The starting design is a helical minibinder of 84 residues. It rests its third and fourth helices against its target, a bacterial methylated-DNA--protein-cysteine methyltransferase.

Target sequence: MTAGSFTHLDTPLGRLLLTADQDGTLTSLHCARDVPAGLREDPEPFAAAREQLDAYFAGELRAFRLPLRAPGTEFRRRVWAALDEVPYGSTLTYGELAARIGAPRAAVRAVGGALGANPLLIVRPCHRVIGADGSLTGYAGGLDRKIRLLTLEGALRG

Starting design: SLKELFLEFDEEDIEELIELAEDHDEVRAVYKDYLEFLKEFKGKGTKKAYEIFFEAIEEMMEDFNEEDLELFFKLIEKVKKRKR

The two are predicted to dock like this:
């Protein structure tokens, strides 16, 4: 019986905590300090993620190719799937993302909530979604990190 | 179901719900979302848009505390009885 695993990765955004299920599929990536109970420290399932994140921060990788699995409601999964299609260096508004999944404008506030619930920062690019007025609004990893990611990708003016 | 309850209400009913919610921000916000939905479609929305909207509302209601959840349904019942 193999439990899931975790590792830490030092990056320009600080130390990240990565978790994976028993198949080695990434389940979370964020700045949390506490390791969820029942996980074993094991860097081996994260070799591809580490390589790709290193390349991403070096400006050498524009698209992640990693197996991802995050539990969530059907609504969250719709939003996250559409989020995965937002290209490097691009941004879109919350309303534009809602439209891509066929959601009415009245559901845009819920889209914002689903983005805030994204457990897989960076590799699932919620940092690329911004307010209609161009404001960055918020980011689960903190607004400073959102700015740094968008700057790295060349998505901010100036 | 929540969908069945809301399908009975027109815009005037939802505006009354918004007024009755007063300063209960989370409950009021959901009623405002539904009002916006009704105005957007006026009975001509696609089946998928309706389904996604109600998925979104149910998702947002999972964040309600017990007080908000009780109030949400209490007000719906209050307006429903007044329609009769």
């Amino acid at each position: 019986m193999t439990a899931g695993s975790f590792t830490h990765l030092d990056t320009p955004l600080g130390r990240l905590l990565l978790t994976a299920d028993q198949d080695g599929t990434l389940t979370s990536l964020h700045c949390a300090r506490d390791v969820p109970a029942g996980l074993r420290e094991d860097p081996e399932p994260f070799a591809a993620a580490r390589e790709q994140l290193d390349a991403y921060f070096a400006g050498e990788l524009r698209a992640f190719r990693l197996p991802l699995r995050a539990p969530g409601t059907e609504f969250r999964r719709r939003v996250w799937a559409a989020l995965d299609e937002v290209p490097y260096g691009s941004t879109l508004t919350y309303g534009e993302l809602a439209a891509r999944i066929g959601a009415p404008r009245a559901a845009v506030r819920a889209v914002g909530g689903a983005l805030g619930a994204n457990p897989l920062l960076i590799v699932r690019p919620c940092h690329r979604v911004i307010g209609a007025d161009g404001s960055l609004t918020g980011y689960a990893g903190g607004l400073d990190r959102k700015i740094r990611l968008l700057t790295l990708e060349g998505a901010l003016r100036g | 179901s929540l969908k069945e309850l809301f399908l009975e209400f027109d815009e005037e009913d939802i505006e009354e719900l918004i007024e009755l919610a007063e300063d209960h921000d989370e409950v009021r916000a959901v009623y405002k979302d539904y009002l916006e939905f009704l105005k957007e479609f006026k009975g001509k929305g696609t089946k998928k848009a309706y389904e996604i909207f109600f998925e979104a509302i149910e998702e947002m209601m999972e964040d309600f505390n017990e007080e908000d959840l009780e109030l949400f349904f209490k007000l719906i019942e209050k307006v429903k009885k007044r329609k009769r």

The binder's third helix lies along the target's Pro104, Arg105, Ala106 and Arg109. Its fourth helix also reaches this stretch and crosses the target's Thr73 to Arg78. All structures and outcomes here are computed estimates, not measurements.

Each step edits the parent sequence, the leading design at that point. Edited positions are always the binder's.

## Step 1: Two alanines

Problem: Ala29 grazes the target's Arg109, and Ala49 its Gly102 and Pro104. What follows from alanine 29 to leucine and alanine 49 to isoleucine?

Solution: A predicted gain, and both edits join the parent sequence. Leu29 rests against Arg109 and Ile49 against Pro104, although the binder's Glu40 loses contacts. The larger side chains probably fill gaps, but their contributions cannot be separated.

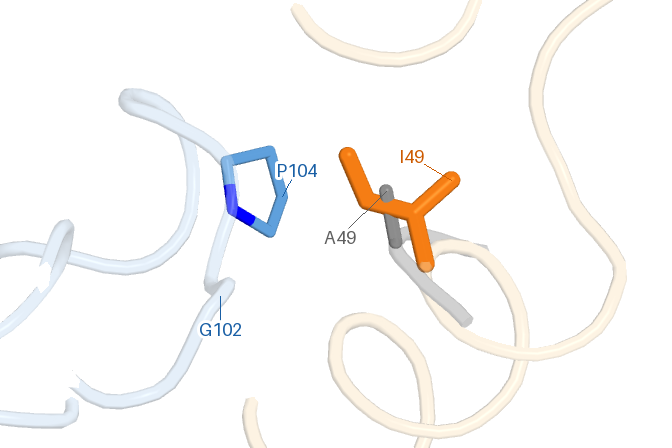
Alanine 49 to isoleucine near Gly102 and Pro104, with the old side chain gray, the new one orange and target residues blue. These views use one predicted model apiece and draw its polar contacts as dashes; only those that persist from model to model count as bonds in the text.

## Step 2: Position 37

Problem: Phe37 lies against the target's Pro104. How does phenylalanine 37 to leucine fare?

Solution: It brings a predicted loss and is dropped. Leu37 touches both Pro104 and Ala106, but a flat aromatic face may suit the proline ring better.

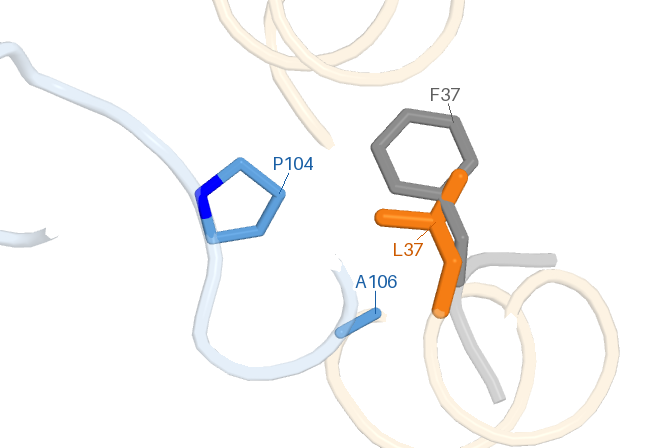
Phenylalanine 37 to leucine, with the target's Pro104 and Ala106.

## Step 3: Position 55

Problem: Glu55 touches the target's Glu74 and Phe75 and forms a salt bridge with Arg78. What does glutamate 55 to methionine do?

Solution: Predicted binding is essentially unchanged, so the parent sequence stays. Met55 touches the same residues, and its packing may offset the missing salt bridge.

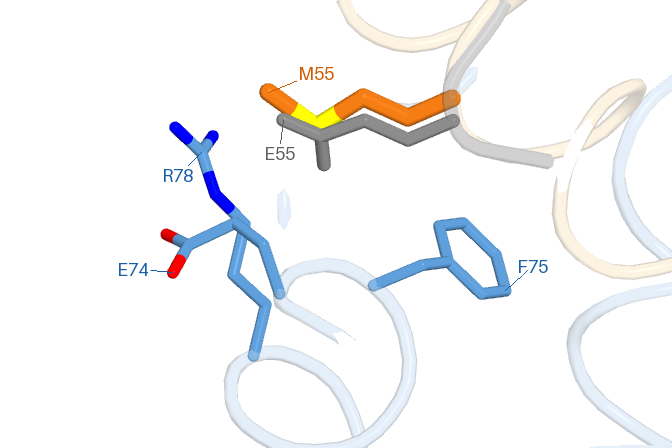
Glutamate 55 to methionine, with the target's Glu74, Phe75 and Arg78.

## Step 4: Two phenylalanines

Problem: Phe37 and Phe53 both meet the target's Pro104, and Phe53 also meets Ala106. What comes of phenylalanine 37 to leucine with phenylalanine 53 to tyrosine?

Solution: The predicted loss is large, and neither edit is kept. Both residues retain those contacts. Since Leu37 alone costs less, Tyr53 seems to add harm, perhaps by crowding a hydroxyl into nonpolar surroundings.

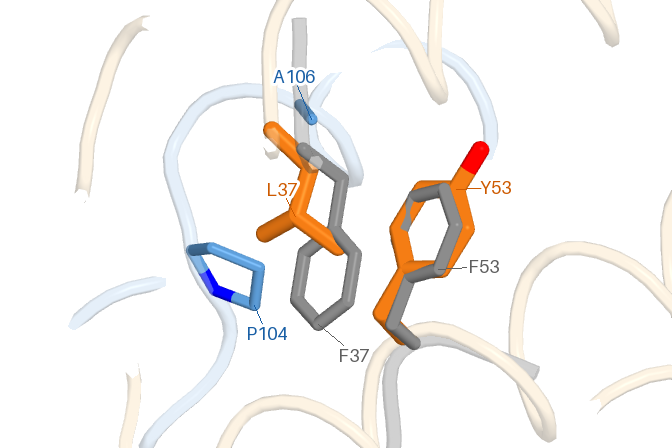
Phenylalanine 53 to tyrosine and phenylalanine 37 to leucine, with the target's Pro104 and Ala106.

## Step 5: Along the fourth helix

Problem: Ile52 touches the target's Arg78, Gly102 and Ala103. Glu59 hydrogen-bonds to Thr73 and pairs with Arg76, which Glu62 brushes. What about isoleucine 52 to tryptophan, glutamate 59 to arginine and glutamate 62 to glutamine?

Solution: A large predicted loss rules out the set. The binder can no longer be placed reliably. Tryptophan's bulk or repulsion between Arg59 and the target's Arg76 could contribute, but no edit is isolated.

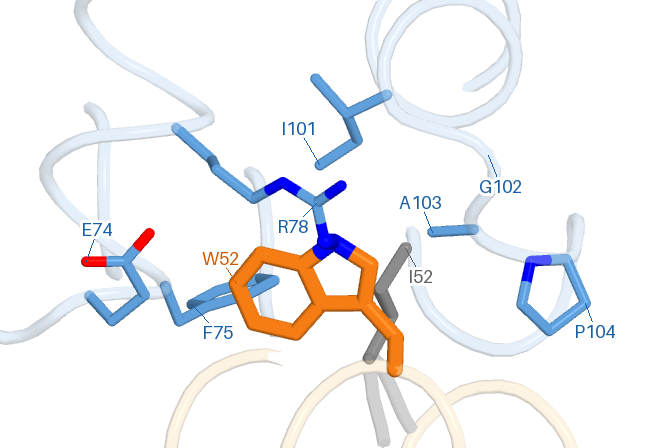
Isoleucine 52 to tryptophan, with target residues including Phe75, Arg78, Gly102 and Ala103.

## Step 6: Position 59

Problem: Besides its polar links to the target's Thr73 and Arg76, Glu59 touches Phe75 and Ala110. How does glutamate 59 to glutamine compare?

Solution: The prediction holds level, and Glu59 stays. Gln59 gives up the salt bridge but keeps the hydrogen bond to Thr73, suggesting that the charge is dispensable.

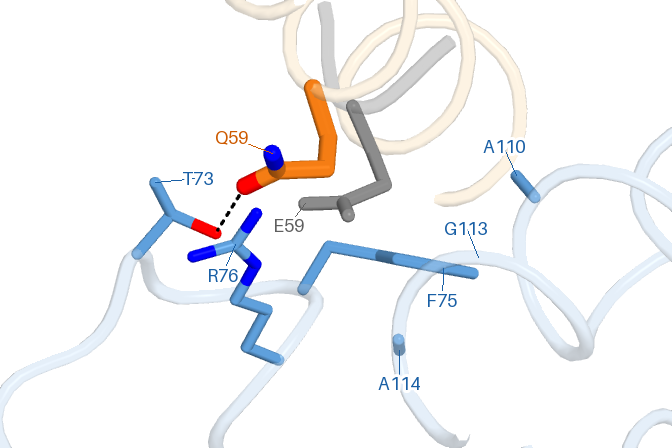
Glutamate 59 to glutamine, with target residues including Thr73, Phe75 and Arg76.

## Step 7: Position 53

Problem: Phe53 sits against the target's Pro104 and Ala106. What happens with phenylalanine 53 to methionine?

Solution: This edit earns a predicted gain and enters the parent sequence. Met53 keeps the same partners, while the binder's Glu59 now reaches the target's Ala114. A flexible side chain may let the helix settle more snugly.

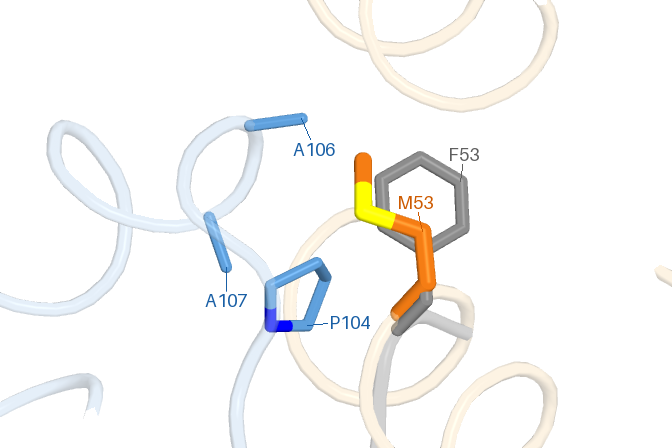
Phenylalanine 53 to methionine, with the target's Pro104, Ala106 and Ala107.

## Step 8: The second helix

Problem: Neither Ile18 nor Ala21 makes lasting contact with the target. What is the effect of isoleucine 18 to valine and alanine 21 to serine?

Solution: There is no clear predicted change, and the edits are left behind. Both new residues remain off the interface, which likely explains this.

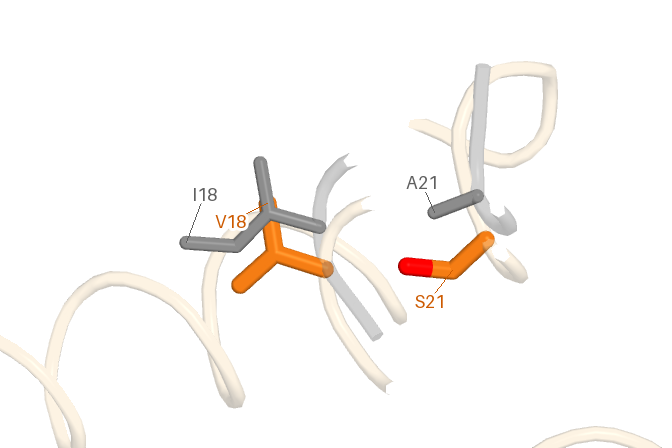
Isoleucine 18 to valine and alanine 21 to serine, with no target residue near enough to draw.

## Step 9: Position 59 again

Problem: Glu59 bonds to the target's Thr73 and Arg76 and touches Phe75, Ala110 and Ala114. Where does glutamate 59 to leucine lead?

Solution: To a large predicted loss, so Glu59 remains. Leu59 preserves the packing but forms neither polar link. Because glutamine is tolerated, the hydrogen bond to Thr73 is probably the costlier one to lose.

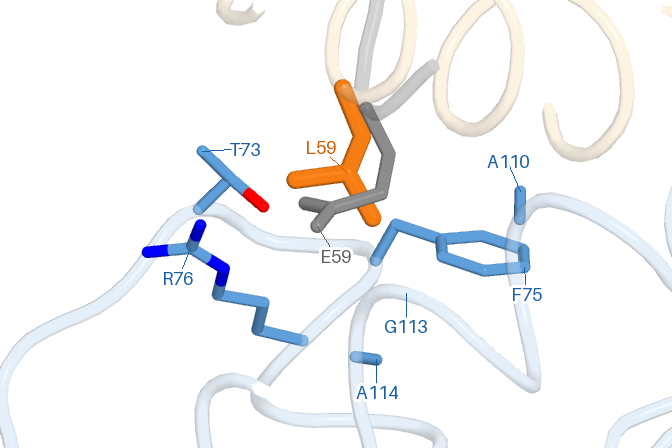
Glutamate 59 to leucine, with target residues including Thr73, Arg76 and Ala114.

## Step 10: Position 62

Problem: Glu62 only skims the target's Thr73 and Arg76. What does glutamate 62 to valine bring?

Solution: Predicted binding hardly moves, and the parent sequence stands. Val62 just brushes Arg76, so this edge position seems to contribute little.

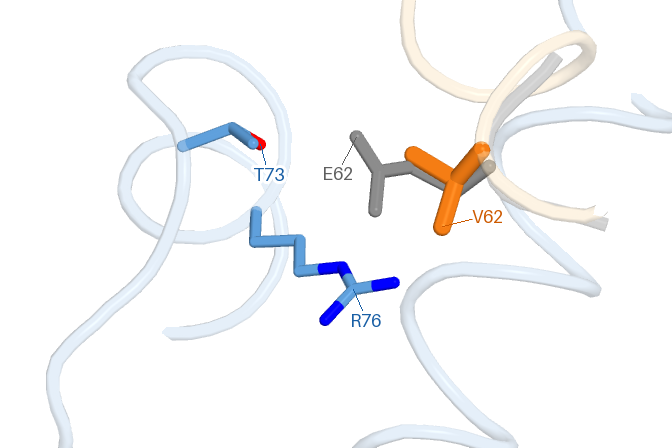
Glutamate 62 to valine, with the target's Thr73 and Arg76.

## Step 11: Both contact helices

Problem: Ala56 nestles against the target's Phe75 and Ala107, while Glu40 grazes Arg105 and Glu62 grazes Thr73 and Arg76. How do glutamate 40 to tryptophan, alanine 56 to valine and glutamate 62 to threonine fare together?

Solution: They are discarded after a large predicted loss. No dependable binding arrangement emerges. Valine may be too wide for the space beside Phe75, though the other edits could be responsible.

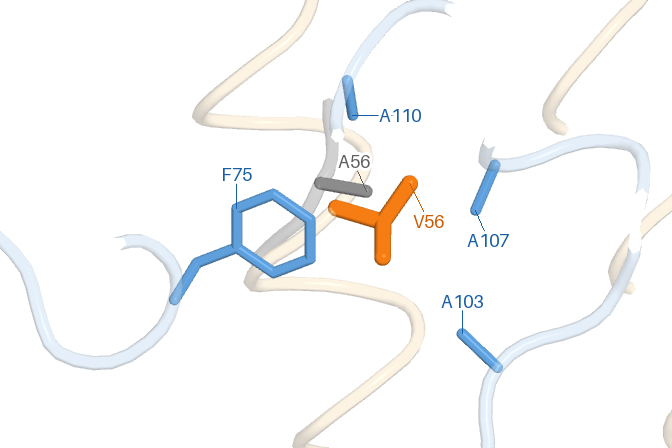
Alanine 56 to valine, with the target's Phe75, Ala103, Ala107 and Ala110.

## Step 12: Three helices

Problem: Leu17 lies off the interface, Phe41 touches the target's Pro104, and Glu59 bonds to Thr73 and Arg76. What results from leucine 17 to methionine, phenylalanine 41 to glutamate and glutamate 59 to aspartate?

Solution: A predicted gain carries all three forward. Met17 stays clear of the target, Glu41 only skims Pro104, and Asp59 keeps both polar links. The binder's Asp63 now pairs with Arg76, Ile49 reaches Ala103, and Ile52 meets Phe75. The shorter aspartate may draw the helix closer, but the credit belongs to the set.

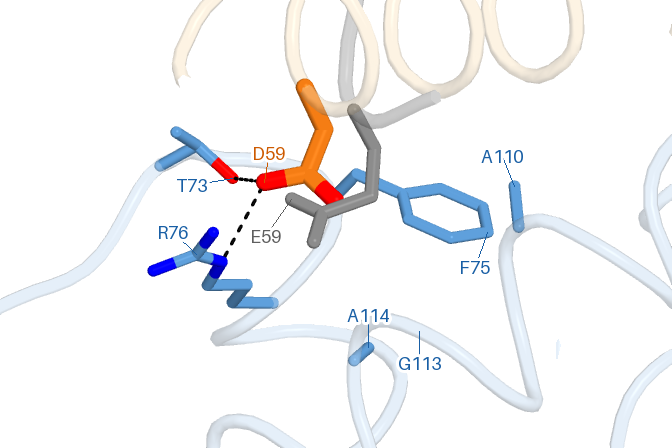
Glutamate 59 to aspartate, with target residues including Thr73, Phe75 and Arg76.

## Step 13: Positions 33, 53 and 55

Problem: Asp33 pairs with the target's Arg109 and Glu55 with Arg78, while Met53 touches Pro104, Ala106 and Ala107. What about aspartate 33 to alanine, methionine 53 to leucine and glutamate 55 to methionine?

Solution: The set suffers a large predicted loss and is rejected. Both salt bridges vanish, Leu53 holds only Pro104, and the binder's Ile49 and Ile52 shed contacts. Met55 alone is neutral in an earlier parent sequence, so suspicion falls on the other edits or the combination.

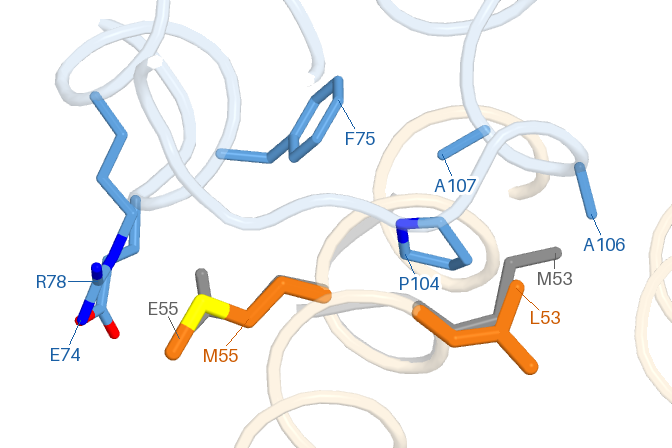
Glutamate 55 to methionine and methionine 53 to leucine, with target residues including Phe75, Arg78, Pro104 and Ala106.

## Step 14: Three acidic residues

Problem: Asp33 pairs with the target's Arg109, Glu40 grazes Pro104 through Ala106, and Glu62 touches Thr73. What follows from aspartate 33 to isoleucine, glutamate 40 to histidine and glutamate 62 to isoleucine?

Solution: With a predicted loss, none is adopted. Ile33 trades the salt bridge for contact with Ala106, His40 leaves the interface, and Ile62 touches only lightly. As in step 13, losing the link to Arg109 is a plausible but unisolated cause.

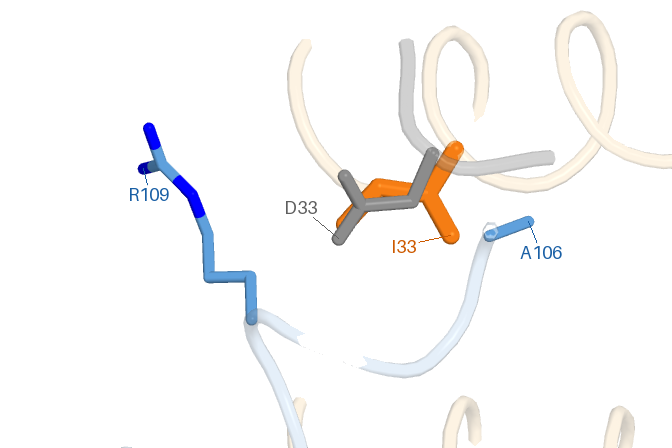
Aspartate 33 to isoleucine, with the target's Ala106 and Arg109.

## Step 15: Aspartate 59

Problem: Asp59 hydrogen-bonds to the target's Thr73, touches Phe75 and pairs with Arg76. What does aspartate 59 to proline do?

Solution: The predicted loss is large, and Asp59 stays. Pro59 merely touches Thr73, and the binder's Ile52 loses Phe75 and Arg78. Proline cannot make the side-chain hydrogen bond and may also distort the helix.

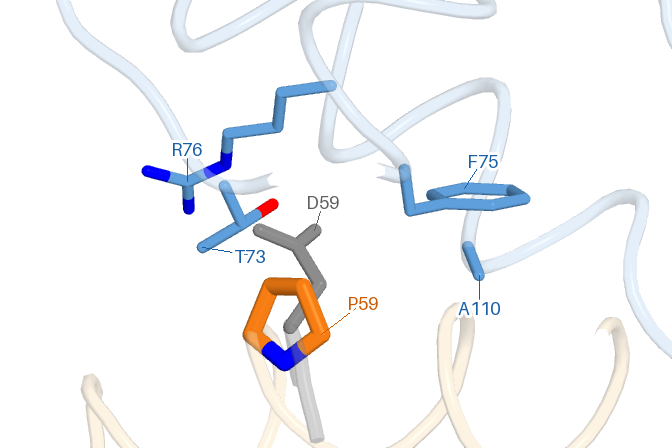
Aspartate 59 to proline, with the target's Thr73, Phe75, Arg76 and Ala110.

## The resulting design

The best design comes from step 12 and carries Met17, Leu29, Glu41, Ile49, Met53 and Asp59. It shows a large predicted gain over the start, with a confidently modelled interface.

Final sequence: SLKELFLEFDEEDIEEMIELAEDHDEVRLVYKDYLEFLKEEKGKGTKKIYEIMFEAIEDMMEDFNEEDLELFFKLIEKVKKRKR

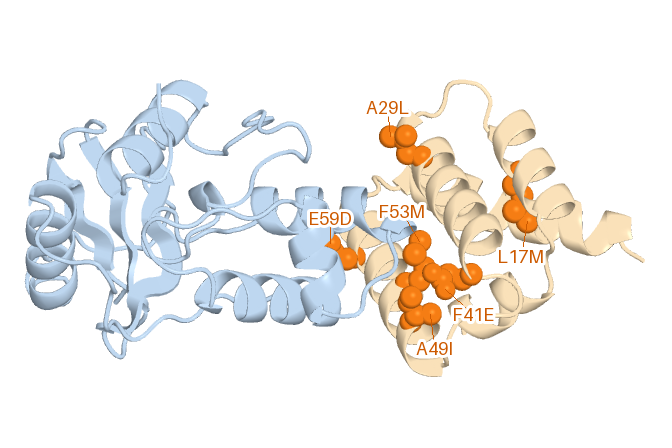
The final complex, with the target pale blue, the binder pale orange and side chains that differ from the start as orange spheres.

## What this target wants

The predictions favor nonpolar cover for the target's Gly102 to Ala107 and Phe75: an aromatic ring at binder position 37, isoleucine at 49 and 52, and flexible methionine at 53. Alanine at 56 and leucine at 29 belong to this arrangement, though neither is tested alone.

Around that patch, they favor a hydrogen-bonding side chain at binder position 59 for the target's Thr73, and probably an acid at 33 for Arg109. Glu51, Glu55 and Asp63 offer further acidic partners for the target's Arg78 and Arg76, although 55 also accepts methionine and nearby 62 accepts valine.

The predictions argue against leucine or proline at 59, leucine at 37 and probably tyrosine at 53. Tryptophan at 40 or 52, valine at 56 and arginine at 59 also call for caution, though each appears only alongside other edits.